User: The target is a TIGR02301 family protein from Methylobacterium: MTRGIITIALFSLLGSPLAAQEAPSEPGPPSQAERQRNNAAKLAGLVAFVDASCADLKSDPEKFQMAVTRLGVDPDELTRGDLQLRAKAYTEIYQKDTEASCSRAAETFGASGKAIPGLIVRK
The starting binder is a 117-residue nanobody: EVQLVESGGGLVQPGRSLTLSCAASGFTVSDAWNGWYRQAPGKQRELVAAIGRKNTNYADSVKGRFTISRDNAKNSIYLQMNSLRPEDTALYYCAALVIGTGIKYYWGQGTQVTVSS

Here is the predicted structure of the unmutated complex.
């Protein structure tokens, strides 16, 4: 999310001229639905990255299906269009440091992970 | 090329049973998440039953009546539907989620189930 600056508070134009208002620096915060769609794309990018790049790890398609469905996303949407492009972008981010990303995935999503236990498993 | 071919639909009376089959090619069913969905006219598609590598799951509306199973030798997924009701009338689709270098989601063309007197 890009930040600019300020304000408007409320474009308080109470009889005053429009001069000298500071423009808002960024759009309003994303809705929960927008955050959940982005989280689904991020998860899709992670599991594709793990299956392609982490020699000792694989993802569990059932746990992936359940997780994205709980985020309100039909997994079919992740195979095309905007969500697919976002997922691919996340995969590229993880590929910048494959070893660290594989280790973090196993820690965060392994059998003892807190986020989605068992999403990422040892082969 | 991946294909999912459903069969076994038809017209049956309430209280009777029907078995749907889904023959898969182009991927190994034991490595995927596979599901049966249904869609009645004018309704949203809904997941009915699913089978992953180790677990099965069912919609509340079919628990105790429907059973999903997998035959790895035939590379096929089945849905046994018992105690059928008029509200089970729908077009039933086999689906598969396959993860590799990307996310792939495949659909069959569907098989019609009609439960009517």
């Amino acid at each position: 999310m890009t930040r600019g600056i300020i304000t408007i508070a409320l474009f308080s134009l109470l009889g005053s001229p429009l001069a000298a208002q500071e423009a808002p620096s960024e759009p309003g915060p994303p809705s929960q639905a927008e955050r959940q769609r982005n989280n689904a794309a991020k998860l899709a990018g992670l599991v594709a990255f793990v299956d392609a790049s982490c020699a000792d790890l694989k993802s569990d398609p059932e746990k992936f299906q359940m997780a994205v469905t709980r985020l309100g996303v039909d997994p079919d949407e992740l195979t095309r269009g905007d969500l697919q492009l976002r997922a691919k972008a996340y995969t590229e981010i993880y590929q910048k440091d494959t070893e660290a990303s594989c280790s973090r995935a196993a820690e965060t999503f392994g059998a003892s992970g807190k986020a989605i236990p068992g999403l990422i498993v040892r082969k | 090329e991946v294909q999912l071919v459903e069969s076994g639909g038809g017209l049956v009376q309430p209280g009777r049973s029907l078995t749907l089959s889904c023959a898969a090619s182009g991927f190994t069913v034991s490595d995927a998440w596979n599901g049966w969905y249904r869609q009645a006219p004018g309704k949203q598609r809904e997941l009915v039953a699913a089978i992953g590598r180790k677990n099965t799951n069912y919609a509340d509306s079919v628990k105790g009546r429907f059973t999903i199973s997998r035959d790895n030798a035939k590379n096929s997924i089945y849905l046994q539907m018992n105690s059928l009701r008029p509200e089970d009338t729908a077009l039933y689709y086999c689906a598969a989620l396959v993860i590799g270098t990307g996310i792939k989601y495949y659909w069959g063309q569907g098989t019609q189930v009609t439960v009517s007197s």
Where do they meet?

Expert: On a mostly helical face of the target. Structures and binding outcomes here are all computed rather than measured. Numbering runs sequentially along each chain, not by an antibody scheme.

In the binder's CDR3 loop, L97, I99 and I103 cover a largely nonpolar patch around target A44, V47, P61 and F64, while binder Y105 rests on target P75 and D76. W33 in CDR1 lies against target P61, E62 and Q65, and CDR2 sits by target K58, S59 and E62.

User: In which direction does Y105F push binding?

Expert: Sharply downward, by prediction. The tyrosine lies against target P75 and D76, and the phenylalanine design has no reliable pose. Only a hydroxyl is removed, which suggests that a polar group matters beside the aspartate.

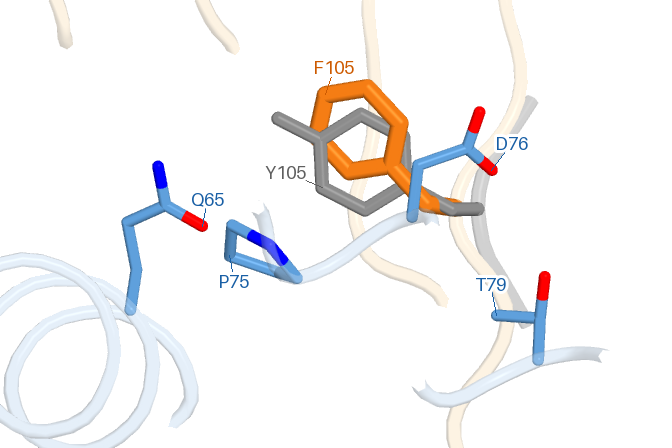
Y105F overlaid on the earlier pose, with the old side chain gray, the new one orange, and target Q65, P75, D76 and T79 blue. In every panel, a dashed line is a polar contact in that particular model; some don't hold up in repeat predictions, and the text doesn't count them.

User: Y105W: keep or toss, binding-wise?

Expert: Toss; predicted binding worsens. Tryptophan can still donate a hydrogen bond, but its larger ring may fit poorly against target P75 and D76. The pose is too uncertain to confirm that.

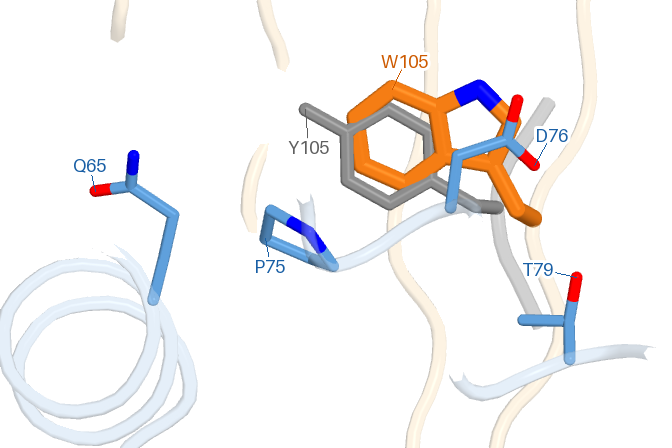
Y105W with target Q65, P75, D76 and T79.

User: Describe how the I99V design binds compared with the current lead.

Expert: It is predicted to bind more weakly than the lead, which is still the starting design. Binder I99 contacts target V47, D51, P61 and F64. Valine is one carbon smaller and may underfill that space, though its placement is unresolved.

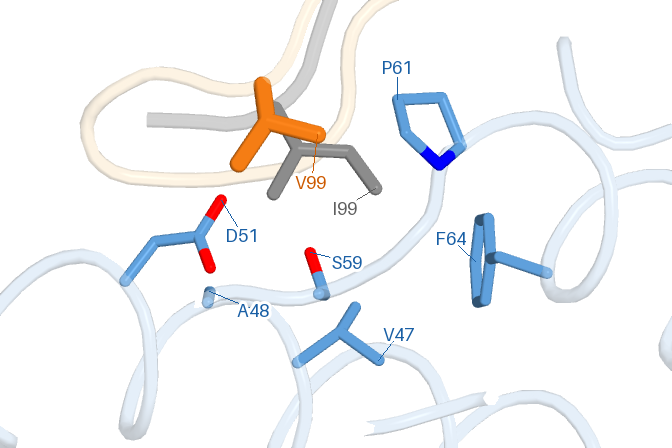
I99V overlaid on the earlier pose, with target V47, D51, P61 and F64.

User: Which way does N55R move binding?

Expert: Upward in the prediction, so this design becomes the current lead. The CDR2 asparagine rests against target E62, whereas arginine only grazes it. The contacts don't explain the gain, though attraction between opposite charges may contribute.

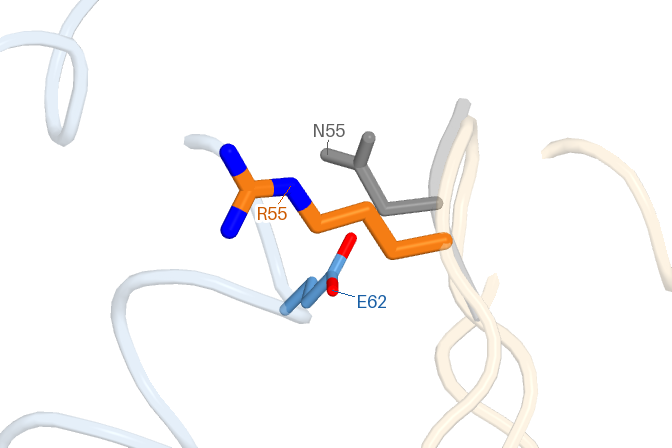
N55R with target E62.

User: With N55R in place, is R53S one to keep or toss?

Expert: Toss; computed binding is far worse. Binder R53 in CDR2 sits near the positive target K58, so serine might seem to relieve repulsion, yet no dependable pose emerges. That contact doesn't account for the loss.

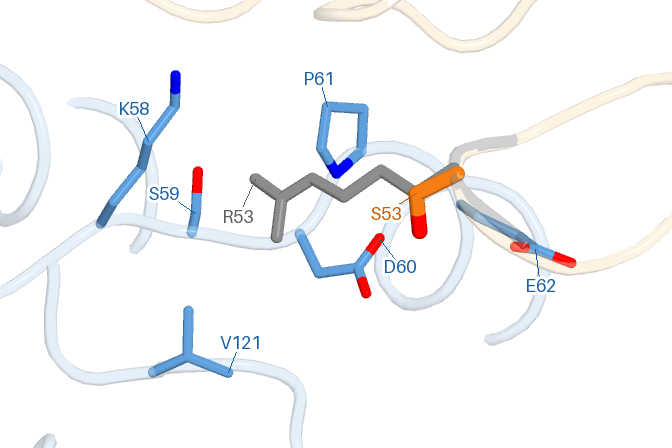
R53S overlaid on the earlier pose, with target K58, S59, D60 and E62.

User: How does the K104Y design compare with the current lead?

Expert: It is expected to bind far more weakly. The CDR3 lysine only brushes target T79, and the tyrosine design cannot be placed with confidence. So slight a contact leaves the drop unexplained.

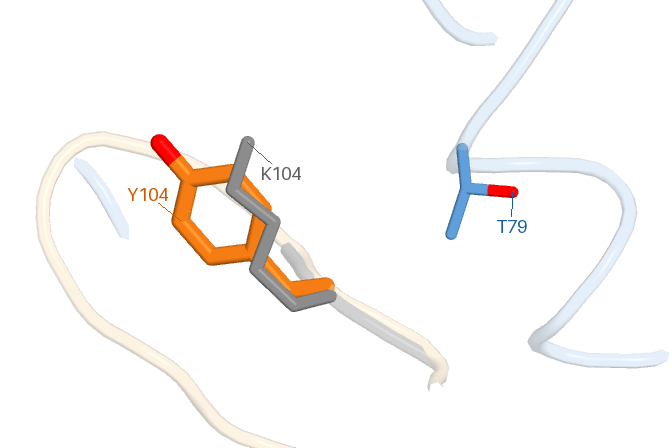
K104Y with target T79.

User: Where does I99P send binding?

Expert: Steeply downward, as modelled. Isoleucine fits against target V47, D51, P61 and F64, while proline gives no trustworthy pose. Proline has less reach and restricts the backbone, so it may both vacate the patch and distort CDR3.

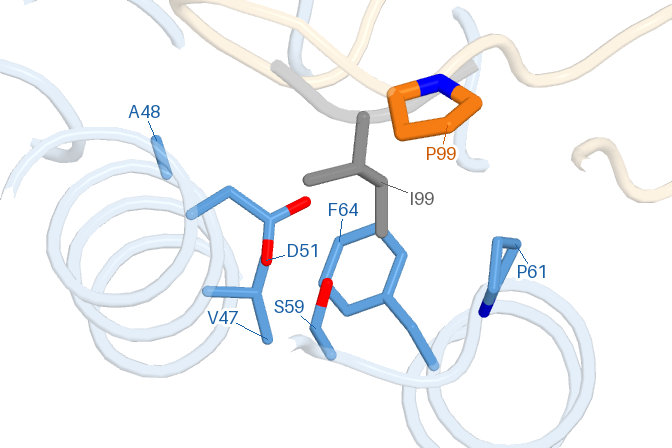
I99P overlaid on the earlier pose, with target V47, D51, P61 and F64.

User: I103V: keep or toss?

Expert: Keep; predicted binding improves, and the swap joins N55R in the current lead. Valine retains isoleucine's contacts with target A44 and F64 but gives up T79. Nearby, binder L97 regains target P61 and leaves Q65. The smaller nonpolar side chain may let the loop settle more comfortably.

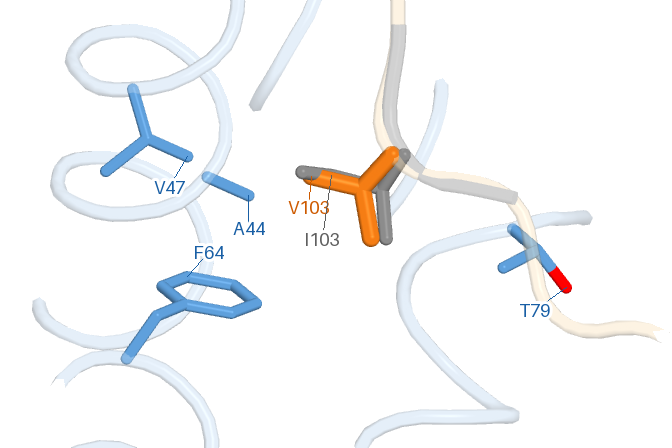
I103V with target A44, V47, F64 and T79.

User: Describe the T101F design's binding relative to that lead.

Expert: It is predicted to be much weaker. The CDR3 threonine skims target A48 and A52. Phenylalanine presses against A52, but binder L97 loses target P61, so accommodating the ring may disturb packing elsewhere in the loop.

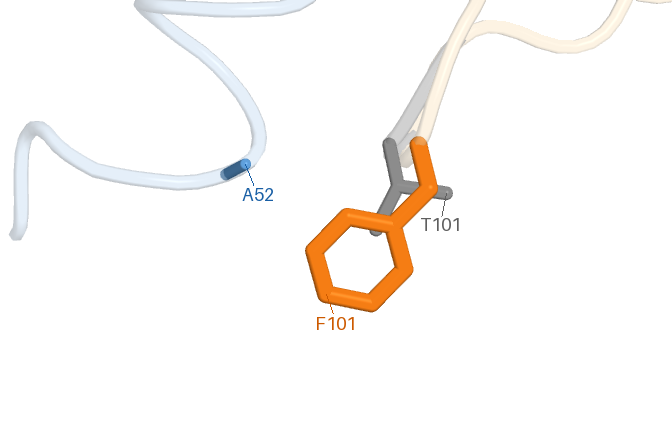
T101F with target A52.

User: In which direction does G102K take binding?

Expert: Far downward, by computation. The CDR3 glycine lightly touches target A48, and the lysine design has no settled pose. Target K88 is nearby, making repulsion between positive charges a plausible cause.

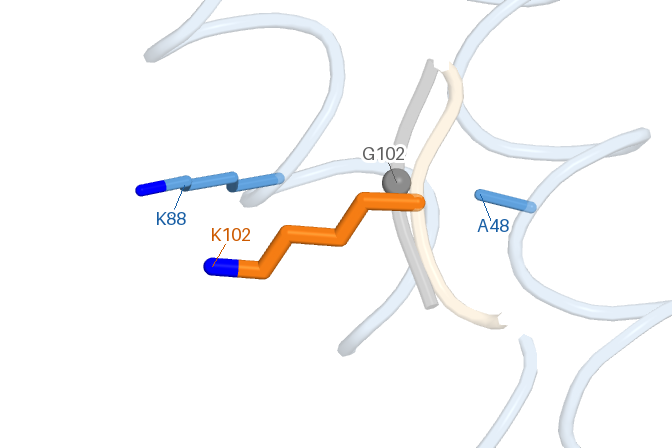
G102K overlaid on the earlier pose, with target A48 and K88.

User: Is D31G worth keeping?

Expert: No; predicted binding falls sharply. The CDR1 aspartate only just reaches target P61, and the glycine design's pose is uncertain. That contact explains little, though losing a charge or loosening the loop could matter.

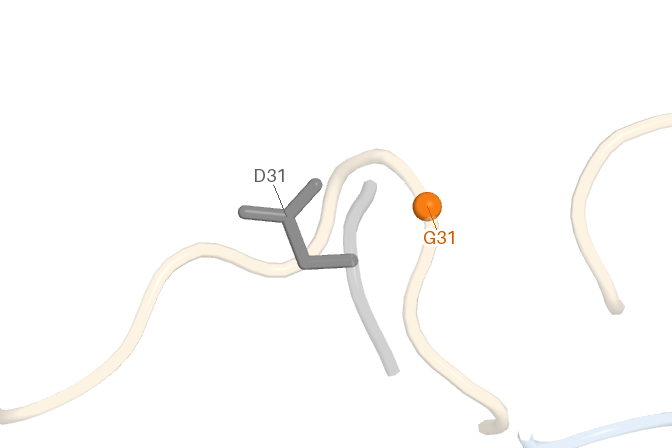
D31G overlaid on the earlier pose, with no target residue close enough to draw.

User: How does a design with both I99W and V103Y bind, next to the current lead?

Expert: Far more weakly, the prediction says. Between them, binder I99 and V103 cover target A44, V47, D51, P61 and F64. With both aromatics there is no credible pose, perhaps because they overcrowd the patch. Neither swap can be blamed alone.

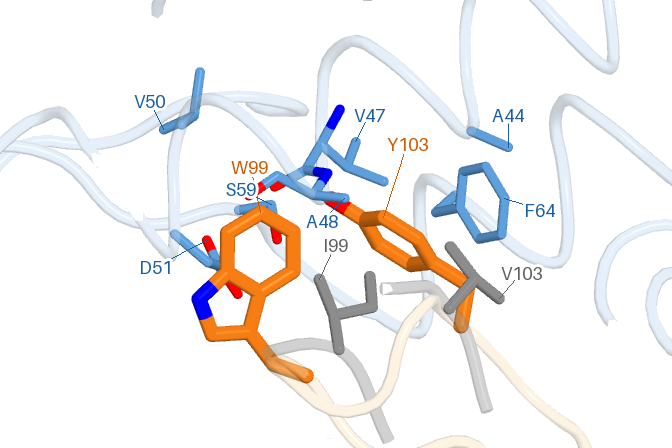
I99W and V103Y overlaid on the earlier pose, with target A44, V47, D51 and F64.

User: Which way do K54S and Y105R together push binding?

Expert: Upward, as predicted for the pair, and both enter the current lead. Binder K54 hardly meets target E62, whereas serine hydrogen-bonds to it, with a backbone bond as well. Binder R105 gives up tyrosine's contact with target P75 but stays against D76 and forms a salt bridge with it.

Elsewhere, binder D31 gains a salt bridge to target K58, and binder R55 gains a backbone hydrogen bond with target E62 and contact with M66. Binder L97 loses target P61. Better pairing with the target's acidic residues probably helps, but the credit can't be divided between the swaps.

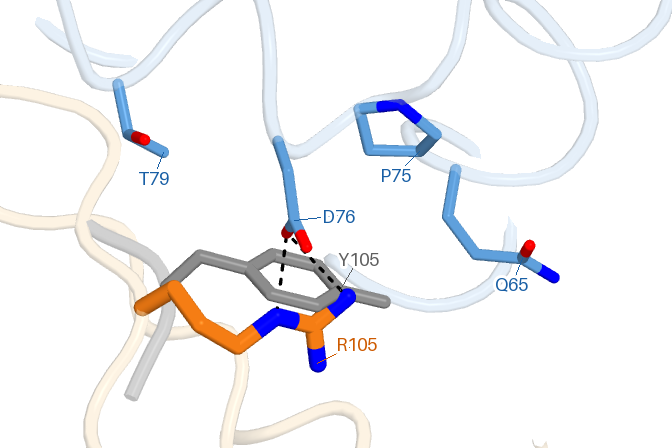
Y105R with target Q65, P75, D76 and T79.

User: R53G with V103D: keep or toss?

Expert: Toss; modelled binding is far worse. In the current lead, binder R53 has a salt bridge to target D60 and a backbone hydrogen bond with E62, despite the nearby positive K63. Binder V103 rests on target A44 and F64. Glycine cannot make that bridge, and aspartate brings charge to a nonpolar patch. Either could be responsible, and no firm pose is available.

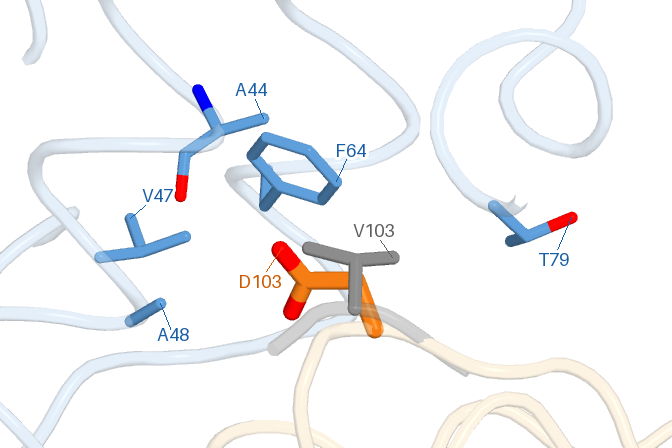
V103D overlaid on the earlier pose, with target A44, V47, A48, F64 and T79.

User: Describe how the G102E design binds compared with the current lead.

Expert: It is predicted to bind more tightly and takes over as the lead. Where glycine merely grazes target A48, glutamate hydrogen-bonds to target Q84 and forms a salt bridge with K88. Charge pairing would explain both this gain and the loss with lysine at the same position.

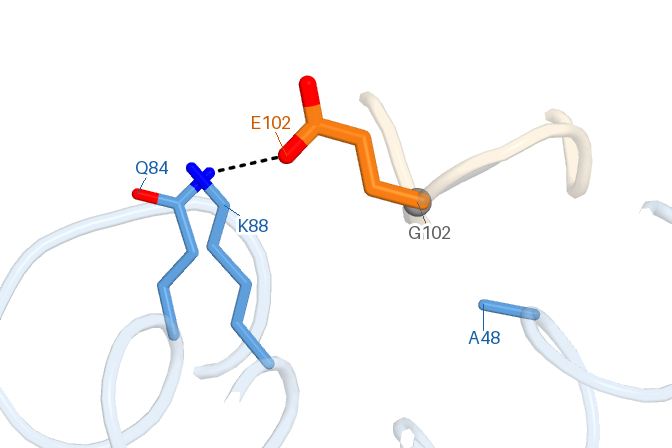
G102E with target A48, Q84 and K88.

User: In which direction does S54M push binding?

Expert: Strongly downward, by prediction. Serine's hydrogen bonds with target E62 disappear, and methionine finds no lasting contact. The pose shifts, and binder R55 loses target M66. This spot appears to suit a small polar side chain better than a long one.

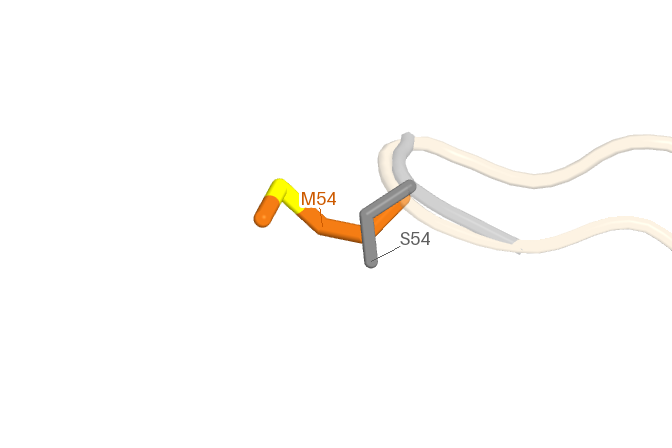
S54M with the old binder overlaid on the new pose and no target residue close enough to draw.

User: R53D: keep or toss?

Expert: Toss; computed binding drops steeply. Arginine's salt bridge to target D60 and backbone bond with E62 are lost, aspartate holds no stable contact, and the binder sits differently. Those acidic residues may repel it, but serine also fares badly here, suggesting that arginine's own charge and reach matter.

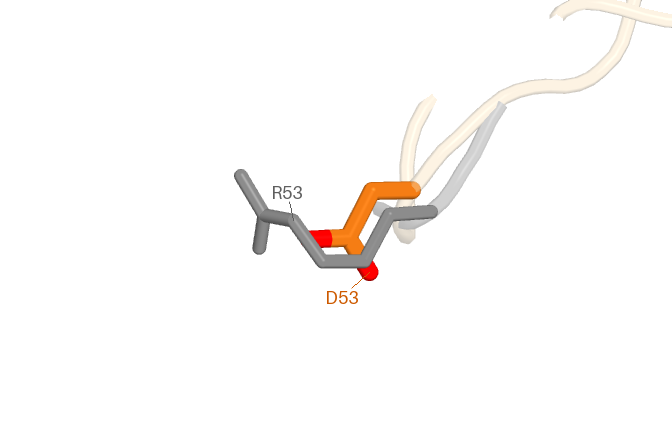
R53D with the old binder overlaid on the new pose and no target residue close enough to draw.

User: Which design ranks highest overall?

Expert: The one carrying K54S, N55R, G102E, I103V and Y105R: EVQLVESGGGLVQPGRSLTLSCAASGFTVSDAWNGWYRQAPGKQRELVAAIGRSRTNYADSVKGRFTISRDNAKNSIYLQMNSLRPEDTALYYCAALVIGTEVKRYWGQGTQVTVSS

Its predicted binding is far better than the starting design's, and its interface is modelled with confidence.

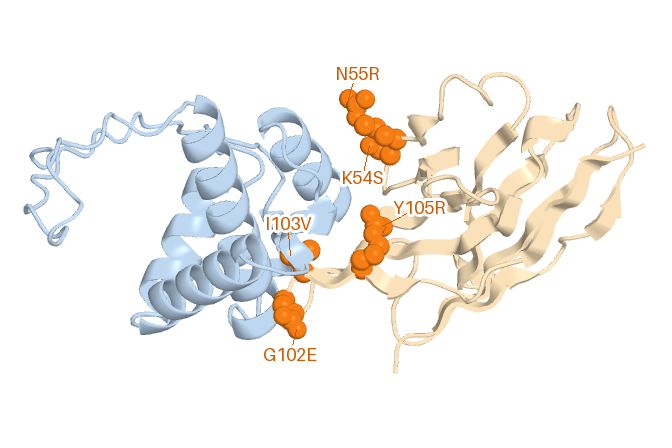
The final complex, with the target pale blue, the binder pale orange, and side chains that differ from the start as orange spheres.

User: What does this target want from a binder?

Expert: The predictions favor a closely fitted nonpolar center ringed by matched charges. At the center, binder I99 and V103 cover the patch around target A44, V47 and F64, with isoleucine preferred at 99 and the smaller valine at 103. Binder W33 and L97 add packing, though no swap tests them.

Around that center, the favored design pairs binder R53 with target D60, binder R105 with target D76, binder E102 with target K88, and binder D31 with target K58. Binder S54 and R55 hold target E62 through hydrogen bonds. The gain from S54 and R105 is seen only as a pair.

On the binder, the predictions disfavor replacing R53, and they count against glycine at 31, methionine at 54, valine or proline at 99, and lysine at 102. They also disfavor phenylalanine at 101, tyrosine at 104, and phenylalanine or tryptophan at 105. Aromatics at 99 and 103 and an acid at 103 look risky too, although that evidence comes only from combined swaps.